# Side chains at the interface of a minibinder and a monooxygenase

The target is an antibiotic biosynthesis monooxygenase from Oceanospirillales.

Target sequence: MYVVIFTANIKELDQHYISLADTLRQRAIEIYGCTEFISTSQSKREVALSYWPSLESIKRWKADELHLEAQELGKLSWYRGYRVQVCEVLHSYSD

Starting binder: SVELLKEATFRVYVRSAAALDRAVWDLVLEFFENAKREAGDEGAPYAATADVTLVSEDDDGATFEIRLRASKTRQ

Folding the sequences together gives this model.
Amino acid sequence: MYVVIFTANIKELDQHYISLADTLRQRAIEIYGCTEFISTSQSKREVALSYWPSLESIKRWKADELHLEAQELGKLSWYRGYRVQVCEVLHSYSD
Amino acid sequence: SVELLKEATFRVYVRSAAALDRAVWDLVLEFFENAKREAGDEGAPYAATADVTLVSEDDDGATFEIRLRASKTRQ
């Protein structure tokens, strides 16, 4: 199990960004095997977490044509700086 | 505790968000896989981090700095 952690300081947030993010979340879960996708933002800071069964599933997701097209439309103007982390998950549990 | 295995810094000039995304993901996944292979430590969790910072912009594109780190948790 792997988690991808995205954190960003957002330059500007608009309706186009919100629409794209939701569409991409749905595709990750429904097509690419993402088991959980959580995102939140406050002020100009965004955090998104996604959980994946394998690195291969992450690679397939990043190569998705709609995902690549959305990145082109996402514009550099959305982010001034961001961090991506890929982490192995040894143990997890829930109530 | 967390053990730092390797780090590197790159600068890239890109003309689109997709080009930046491809560069970052290629680097972070390669960094993760290489660190895991070189360390050879099964059962330890690995992590790779890319810090992406805007350095400068012009009319056509932007330069970003990508700082990469690979680590594992020691017990």

All structures and binding outcomes here come from computation, and none has been measured.

## Strand 2 and the start of helix 1

The first mutant carries Ser16Val and Thr49Ser, and the predicted effect on binding is a large reduction. In the starting binder, our template, Ser16 hydrogen-bonds to target Glu72, while Thr49 lies against target Arg83 and Gln85 and hydrogen-bonds to the latter. Valine lacks a hydroxyl and serine lacks threonine's methyl, so either could matter, but the mutant has no reliable docked structure to inspect.

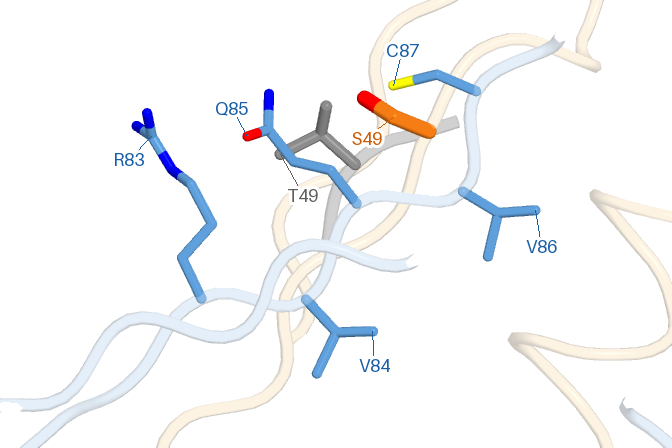
Thr49Ser, overlaid on the template's pose near target Arg83 and Gln85, with the old side chain gray, the new one orange and target residues blue. Each close-up shows one of several predicted models, with close polar atoms joined by dashes; the discussion ignores those that don't recur across predictions.

With Pro45Leu and Tyr46Leu, the binder is predicted to bind about as before, so the template stays. Leu45 reaches target Glu88 and Leu90, and Leu46 keeps the backbone pairing with Glu88. That pairing needs no particular side chain, which may explain the tolerance.

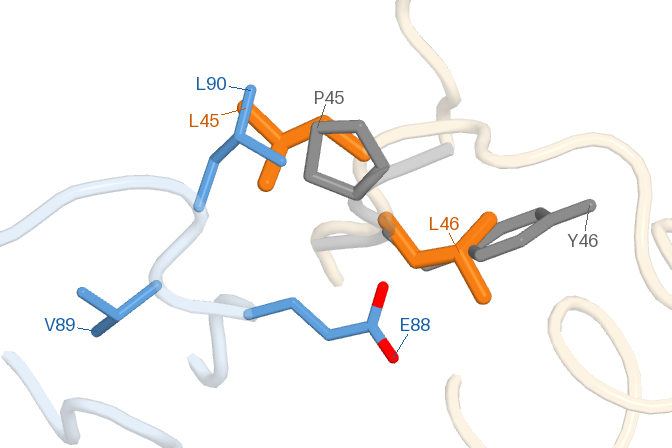
Pro45Leu and Tyr46Leu beside target Glu88, Val89 and Leu90.

Given Ala18Val, Leu20Met and Asp21Pro, predicted binding drops sharply. In the template, Ala18 touches target Gln71 and Glu72, Leu20 rests on target Leu76 and Tyr82, and Asp21 forms a salt bridge with target Lys62. No trustworthy pose emerges. Proline removes the charge and can distort a helix, though the other substitutions may contribute.

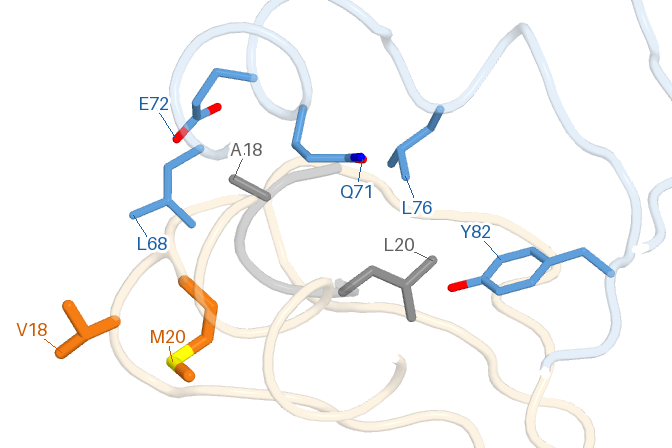
Ala18Val and Leu20Met, overlaid on the template's pose near target Gln71, Glu72, Leu76 and Tyr82.

## Along helix 1

The modelled effect of Ala17Lys, Val24Tyr and Glu33Thr is a large loss of binding. Ala17 only grazes the target, Val24 sits against target Tyr82, and Glu33 pairs with target Lys59. Crowding by the larger residues or loss of the salt bridge could be responsible, but the placement is too uncertain to tell.

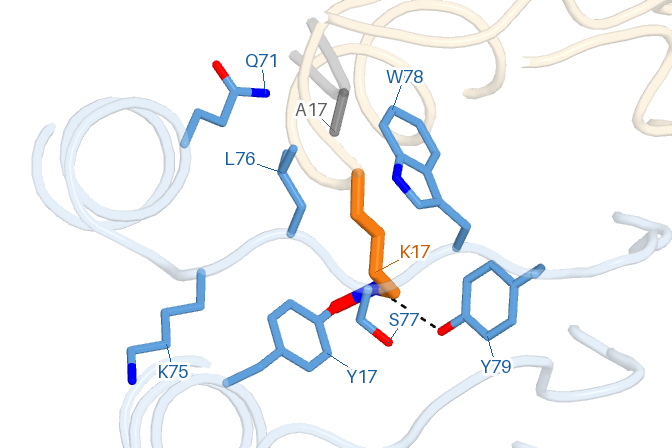
Ala17Lys near target Gln71, Lys75 and Leu76.

Carrying Val28Leu and Leu29Phe, the binder is expected to bind more readily. Leu28 adds target Val84 to the existing Val86 contact. Phe29 trades target Val86 for Ile58 and stays against Lys59. The larger hydrophobic pair probably fills the space between the target's strand and helix better, and this mutant becomes the template.

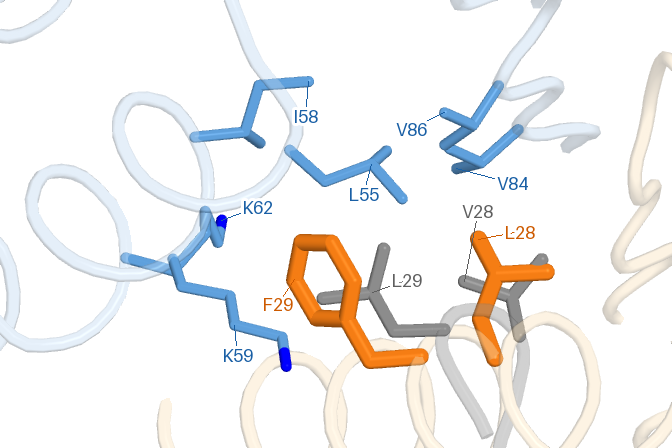
Val28Leu and Leu29Phe among target Ile58, Lys59, Val84 and Val86.

With Asp21Asn, Pro45Ala and Ala47Ser added, predicted binding rises. Residue 21 gives up its salt bridge to target Lys62 and hydrogen-bonds to target Glu69 and Tyr82. An amide can donate hydrogen bonds to a glutamate, which aspartate would repel. Ala45 picks up target Leu90, and Ser47 keeps the contact with target Cys87. Their separate shares are unknown, and all three enter the template.

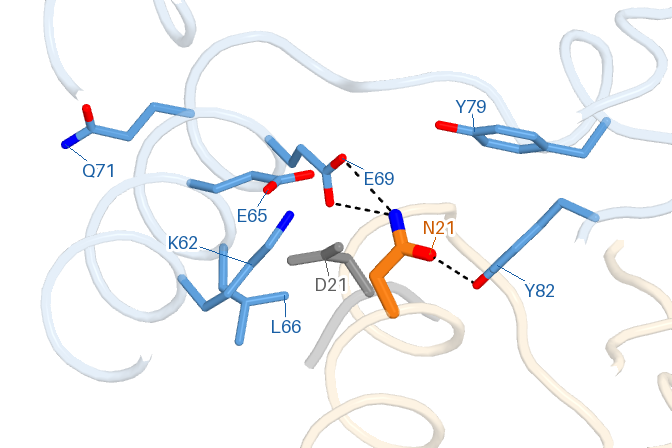
Asp21Asn with target Lys62, Glu69 and Tyr82.

The computed effect of Glu33Lys and Ala44Ser is a steep reduction. Glu33 lies on target Leu55 and pairs with Lys59, whereas Lys33 loses the bridge and hardly reaches Leu55. Residue 44 is marginal in either form, so the charge reversal is the likelier cause.

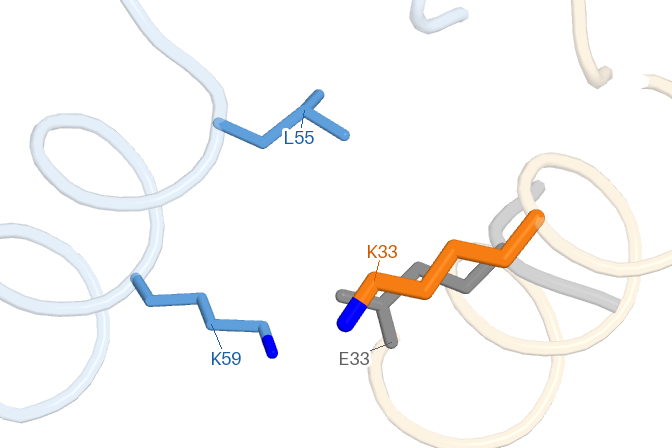
Glu33Lys beside target Leu55 and Lys59.

With Val14Tyr and Leu28Trp, the binder is predicted to bind much less readily. Tyr14 all but loses valine's contact with target Leu76. Trp28 keeps target Val86 but loses Val84, and nearby binder residues Val24, Trp25 and Phe29 each shed packing. The rings may be too bulky for these sites.

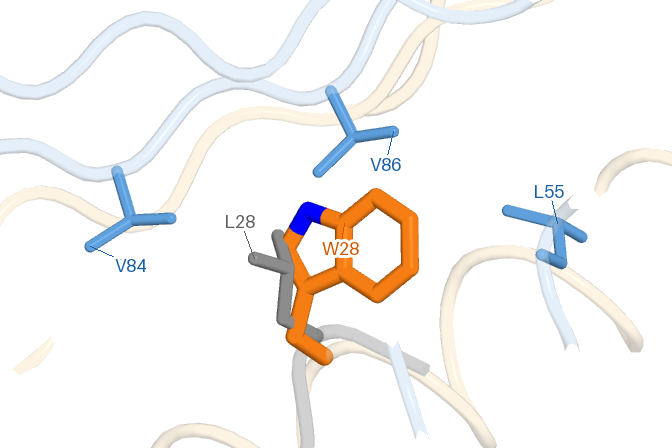
Leu28Trp near target Leu55, Val84 and Val86.

Given Phe32Ala, Glu33Asp and Val52Ile, modelled binding drops. Phe32 spans target Tyr2, Leu55, Val86 and Glu88, none of which alanine holds. Asp33 keeps the bridge to target Lys59 but loses Leu55, while Ile52 preserves valine's contacts with target Tyr82. The missing ring is the most plausible cost.

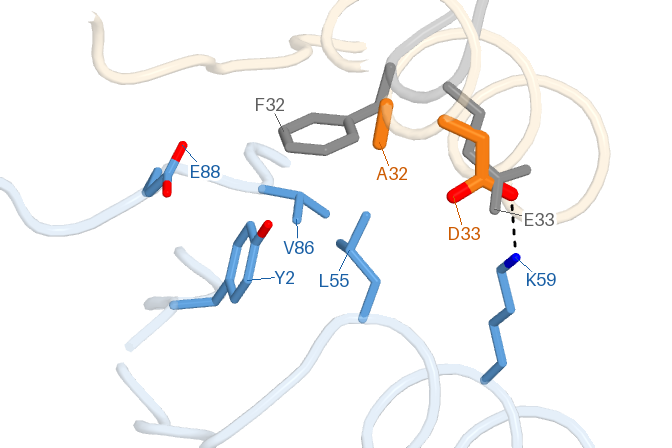
Phe32Ala and Glu33Asp with target Tyr2, Leu55, Lys59, Val86 and Glu88.

## The edges of the interface

The predicted effect of Ser16Thr, Ala45Ile and Leu54Ile is roughly neutral, and the template is kept. Residue 16 only brushes target Leu76 either way. Ile45 adds target Glu88 to its Leu90 contact, and Ile54 retains the backbone pairing and packing with target Arg80. Extra contact here brings no evident net benefit.

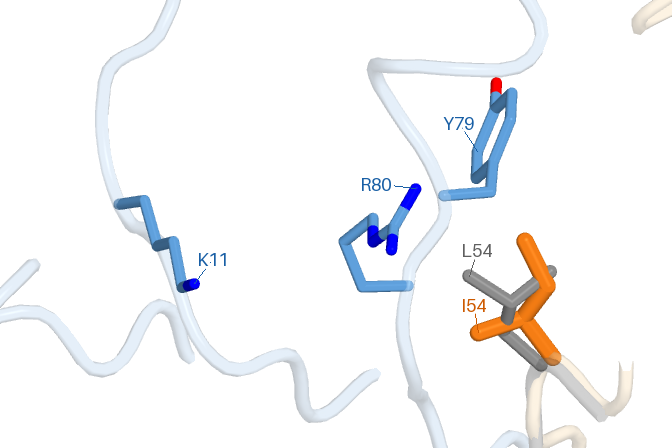
Leu54Ile near target Lys11, Tyr79 and Arg80.

With Ser16Thr and Arg74His, the binder is expected to bind much as before, and neither is adopted. Old and new side chains alike merely skim the target, residue 16 at Leu76 and residue 74 at Leu90, so there seems little to gain or lose.

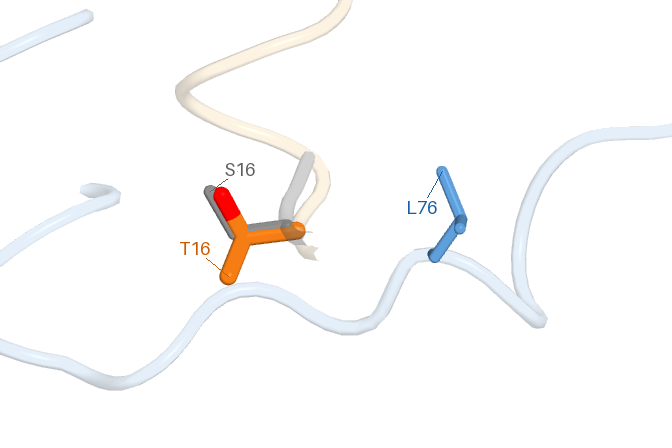
Ser16Thr beside target Leu76.

Given Arg15Tyr and Arg74Lys, predicted binding falls steeply. The arginines have only glancing contacts, with target Leu76 and Leu90 respectively, and their replacements have no steady ones. Binder residues Val14, Ala17 and Ala18 also lose some packing, suggesting a local shift, but the direct contacts do not explain so large a loss.

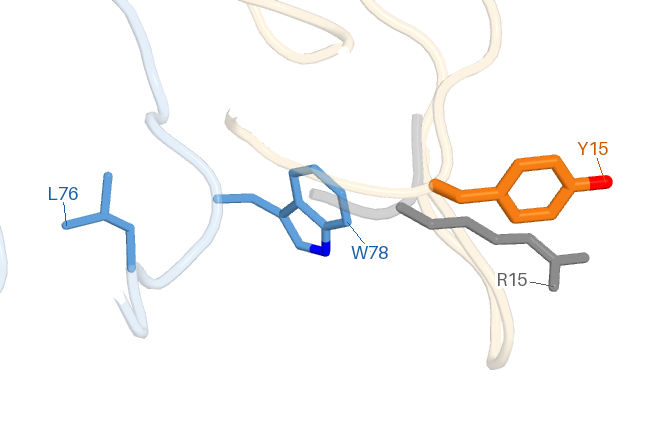
Arg15Tyr near target Leu76 and Trp78.

## The helix face and its neighbouring strand

The modelled effect of Arg22Ser and Glu33Arg is a reduction. Ser22 gives up arginine's packing on target Leu66, and Arg33 puts a positive charge beside target Lys59 in place of the salt bridge. As with Lys33, repulsion is a reasonable inference.

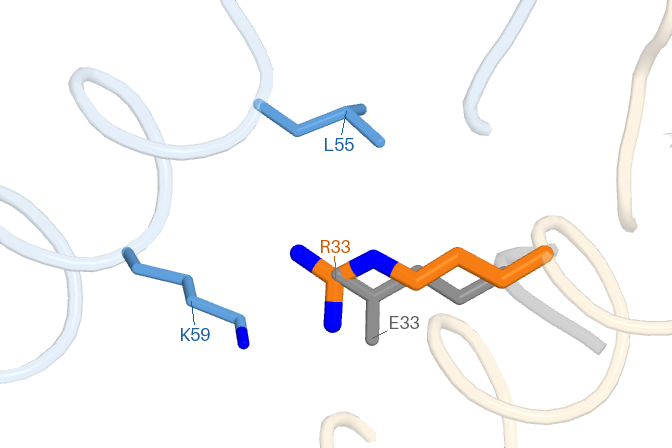
Glu33Arg beside target Leu55 and Lys59.

With Asn21Asp, Phe29Leu and Ser47Ala, all returns to starting residues, the binder is predicted to bind less readily. Asp21 regains target Lys62 but loses the hydrogen bonds to Glu69 and Tyr82. Leu29 keeps target Lys59 while losing Leu55 and Ile58, and residue 47 still touches target Cys87. This supports the template's trio as a group, with the clearest contact changes at 21 and 29.

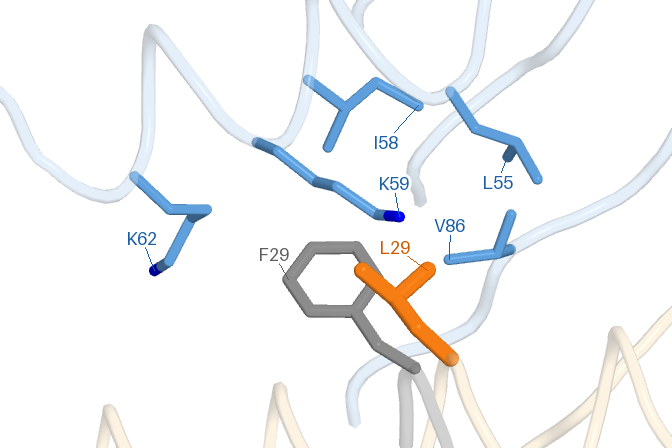
Phe29Leu among target Leu55, Ile58, Lys59, Lys62 and Val86.

Given Leu20Glu and Ala45Ile, computed binding drops a long way. Glu20 leaves target Leu76 to pack against and hydrogen-bond with Tyr82, and binder Val14 loses Leu76 too. Ile45 keeps target Leu90 and appeared earlier in a neutral mutant, so suspicion falls on placing a charge at a hydrophobic patch.

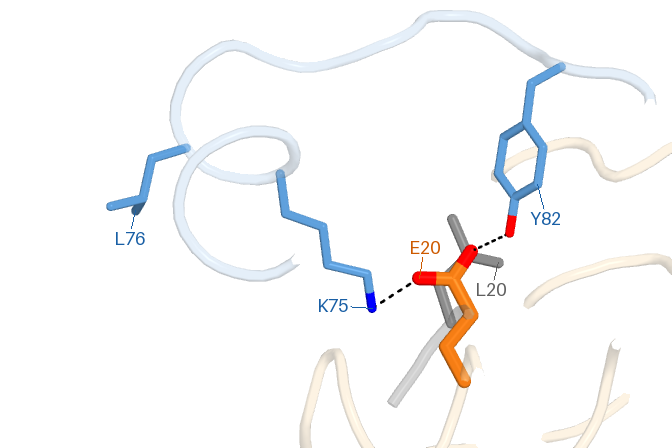
Leu20Glu near target Lys75, Leu76 and Tyr82.

The predicted effect of Ala18Ser and Lys36Val is about neutral, leaving the template unchanged. Ser18 is small enough to keep alanine's contacts with target Glu69 and Ala70. Val36 loses the salt bridge to target Glu88, which may be dispensable or offset by binder Gln75's new contacts with target Leu90 and His91.

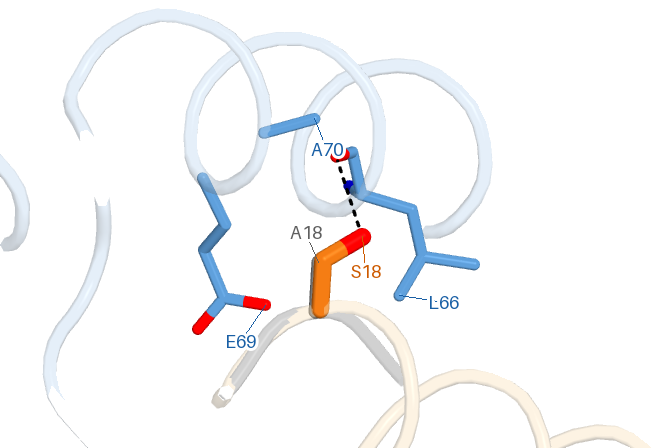
Ala18Ser beside target Leu66, Glu69 and Ala70.

With Phe32Ile and Ala50Pro, the binder is expected to bind far less readily. Isoleucine lacks the ring that covers target Tyr2, Leu55, Val86 and Glu88. Ala50 pairs its backbone with target Val84, and proline has no amide hydrogen to offer a sheet. Both are plausible causes, with no dependable pose to separate them.

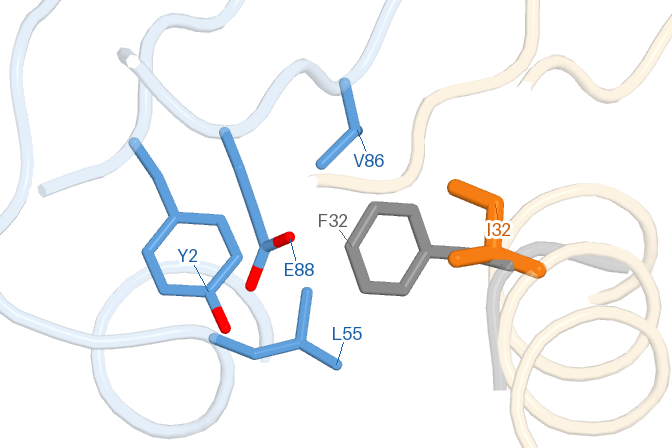
Phe32Ile, overlaid on the template's pose near target Tyr2, Leu55, Val86 and Glu88.

## What the target asks of a binder

The best design carries Asp21Asn, Val28Leu, Leu29Phe, Pro45Ala and Ala47Ser. It is predicted to bind far better than the starting binder, with a confidently modelled interface.

Final binder: SVELLKEATFRVYVRSAAALNRAVWDLLFEFFENAKREAGDEGAAYSATADVTLVSEDDDGATFEIRLRASKTRQ

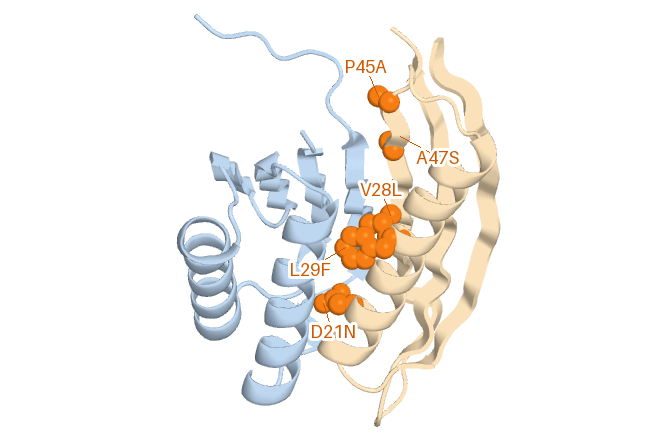
The final complex, with the target pale blue, the binder pale orange and side chains that differ from the start as orange spheres.

Since every mutant combines substitutions, preferences at single positions are inferences. The predictions favor a binder strand whose residues 46, 48, 50, 52 and 54 pair backbones with target Glu88, Val86, Val84, Tyr82 and Arg80. Along it, Thr49 and Asp51 supply polar partners for target Gln85 and Arg83.

They also favor a helix with a well-fitted hydrophobic face. Trp25, never varied, joins Leu28 over target Val84 and Val86, while Phe29 and Phe32 cover the surface around target Leu55. Aliphatic residues at binder positions 14 and 20 suit target Leu76. The preferred polar partners are an amide at 21 for target Glu69 and Tyr82, and glutamate at 33 for target Lys59.

Conservative changes at binder positions 16, 18 and 54, and varied residues at 36, 45 and 46, can be tolerated. The predictions argue against positive charge at 33, negative charge at 20, bulky rings at 14, 24 or 28, a smaller residue at 32, and proline at 21 or 50.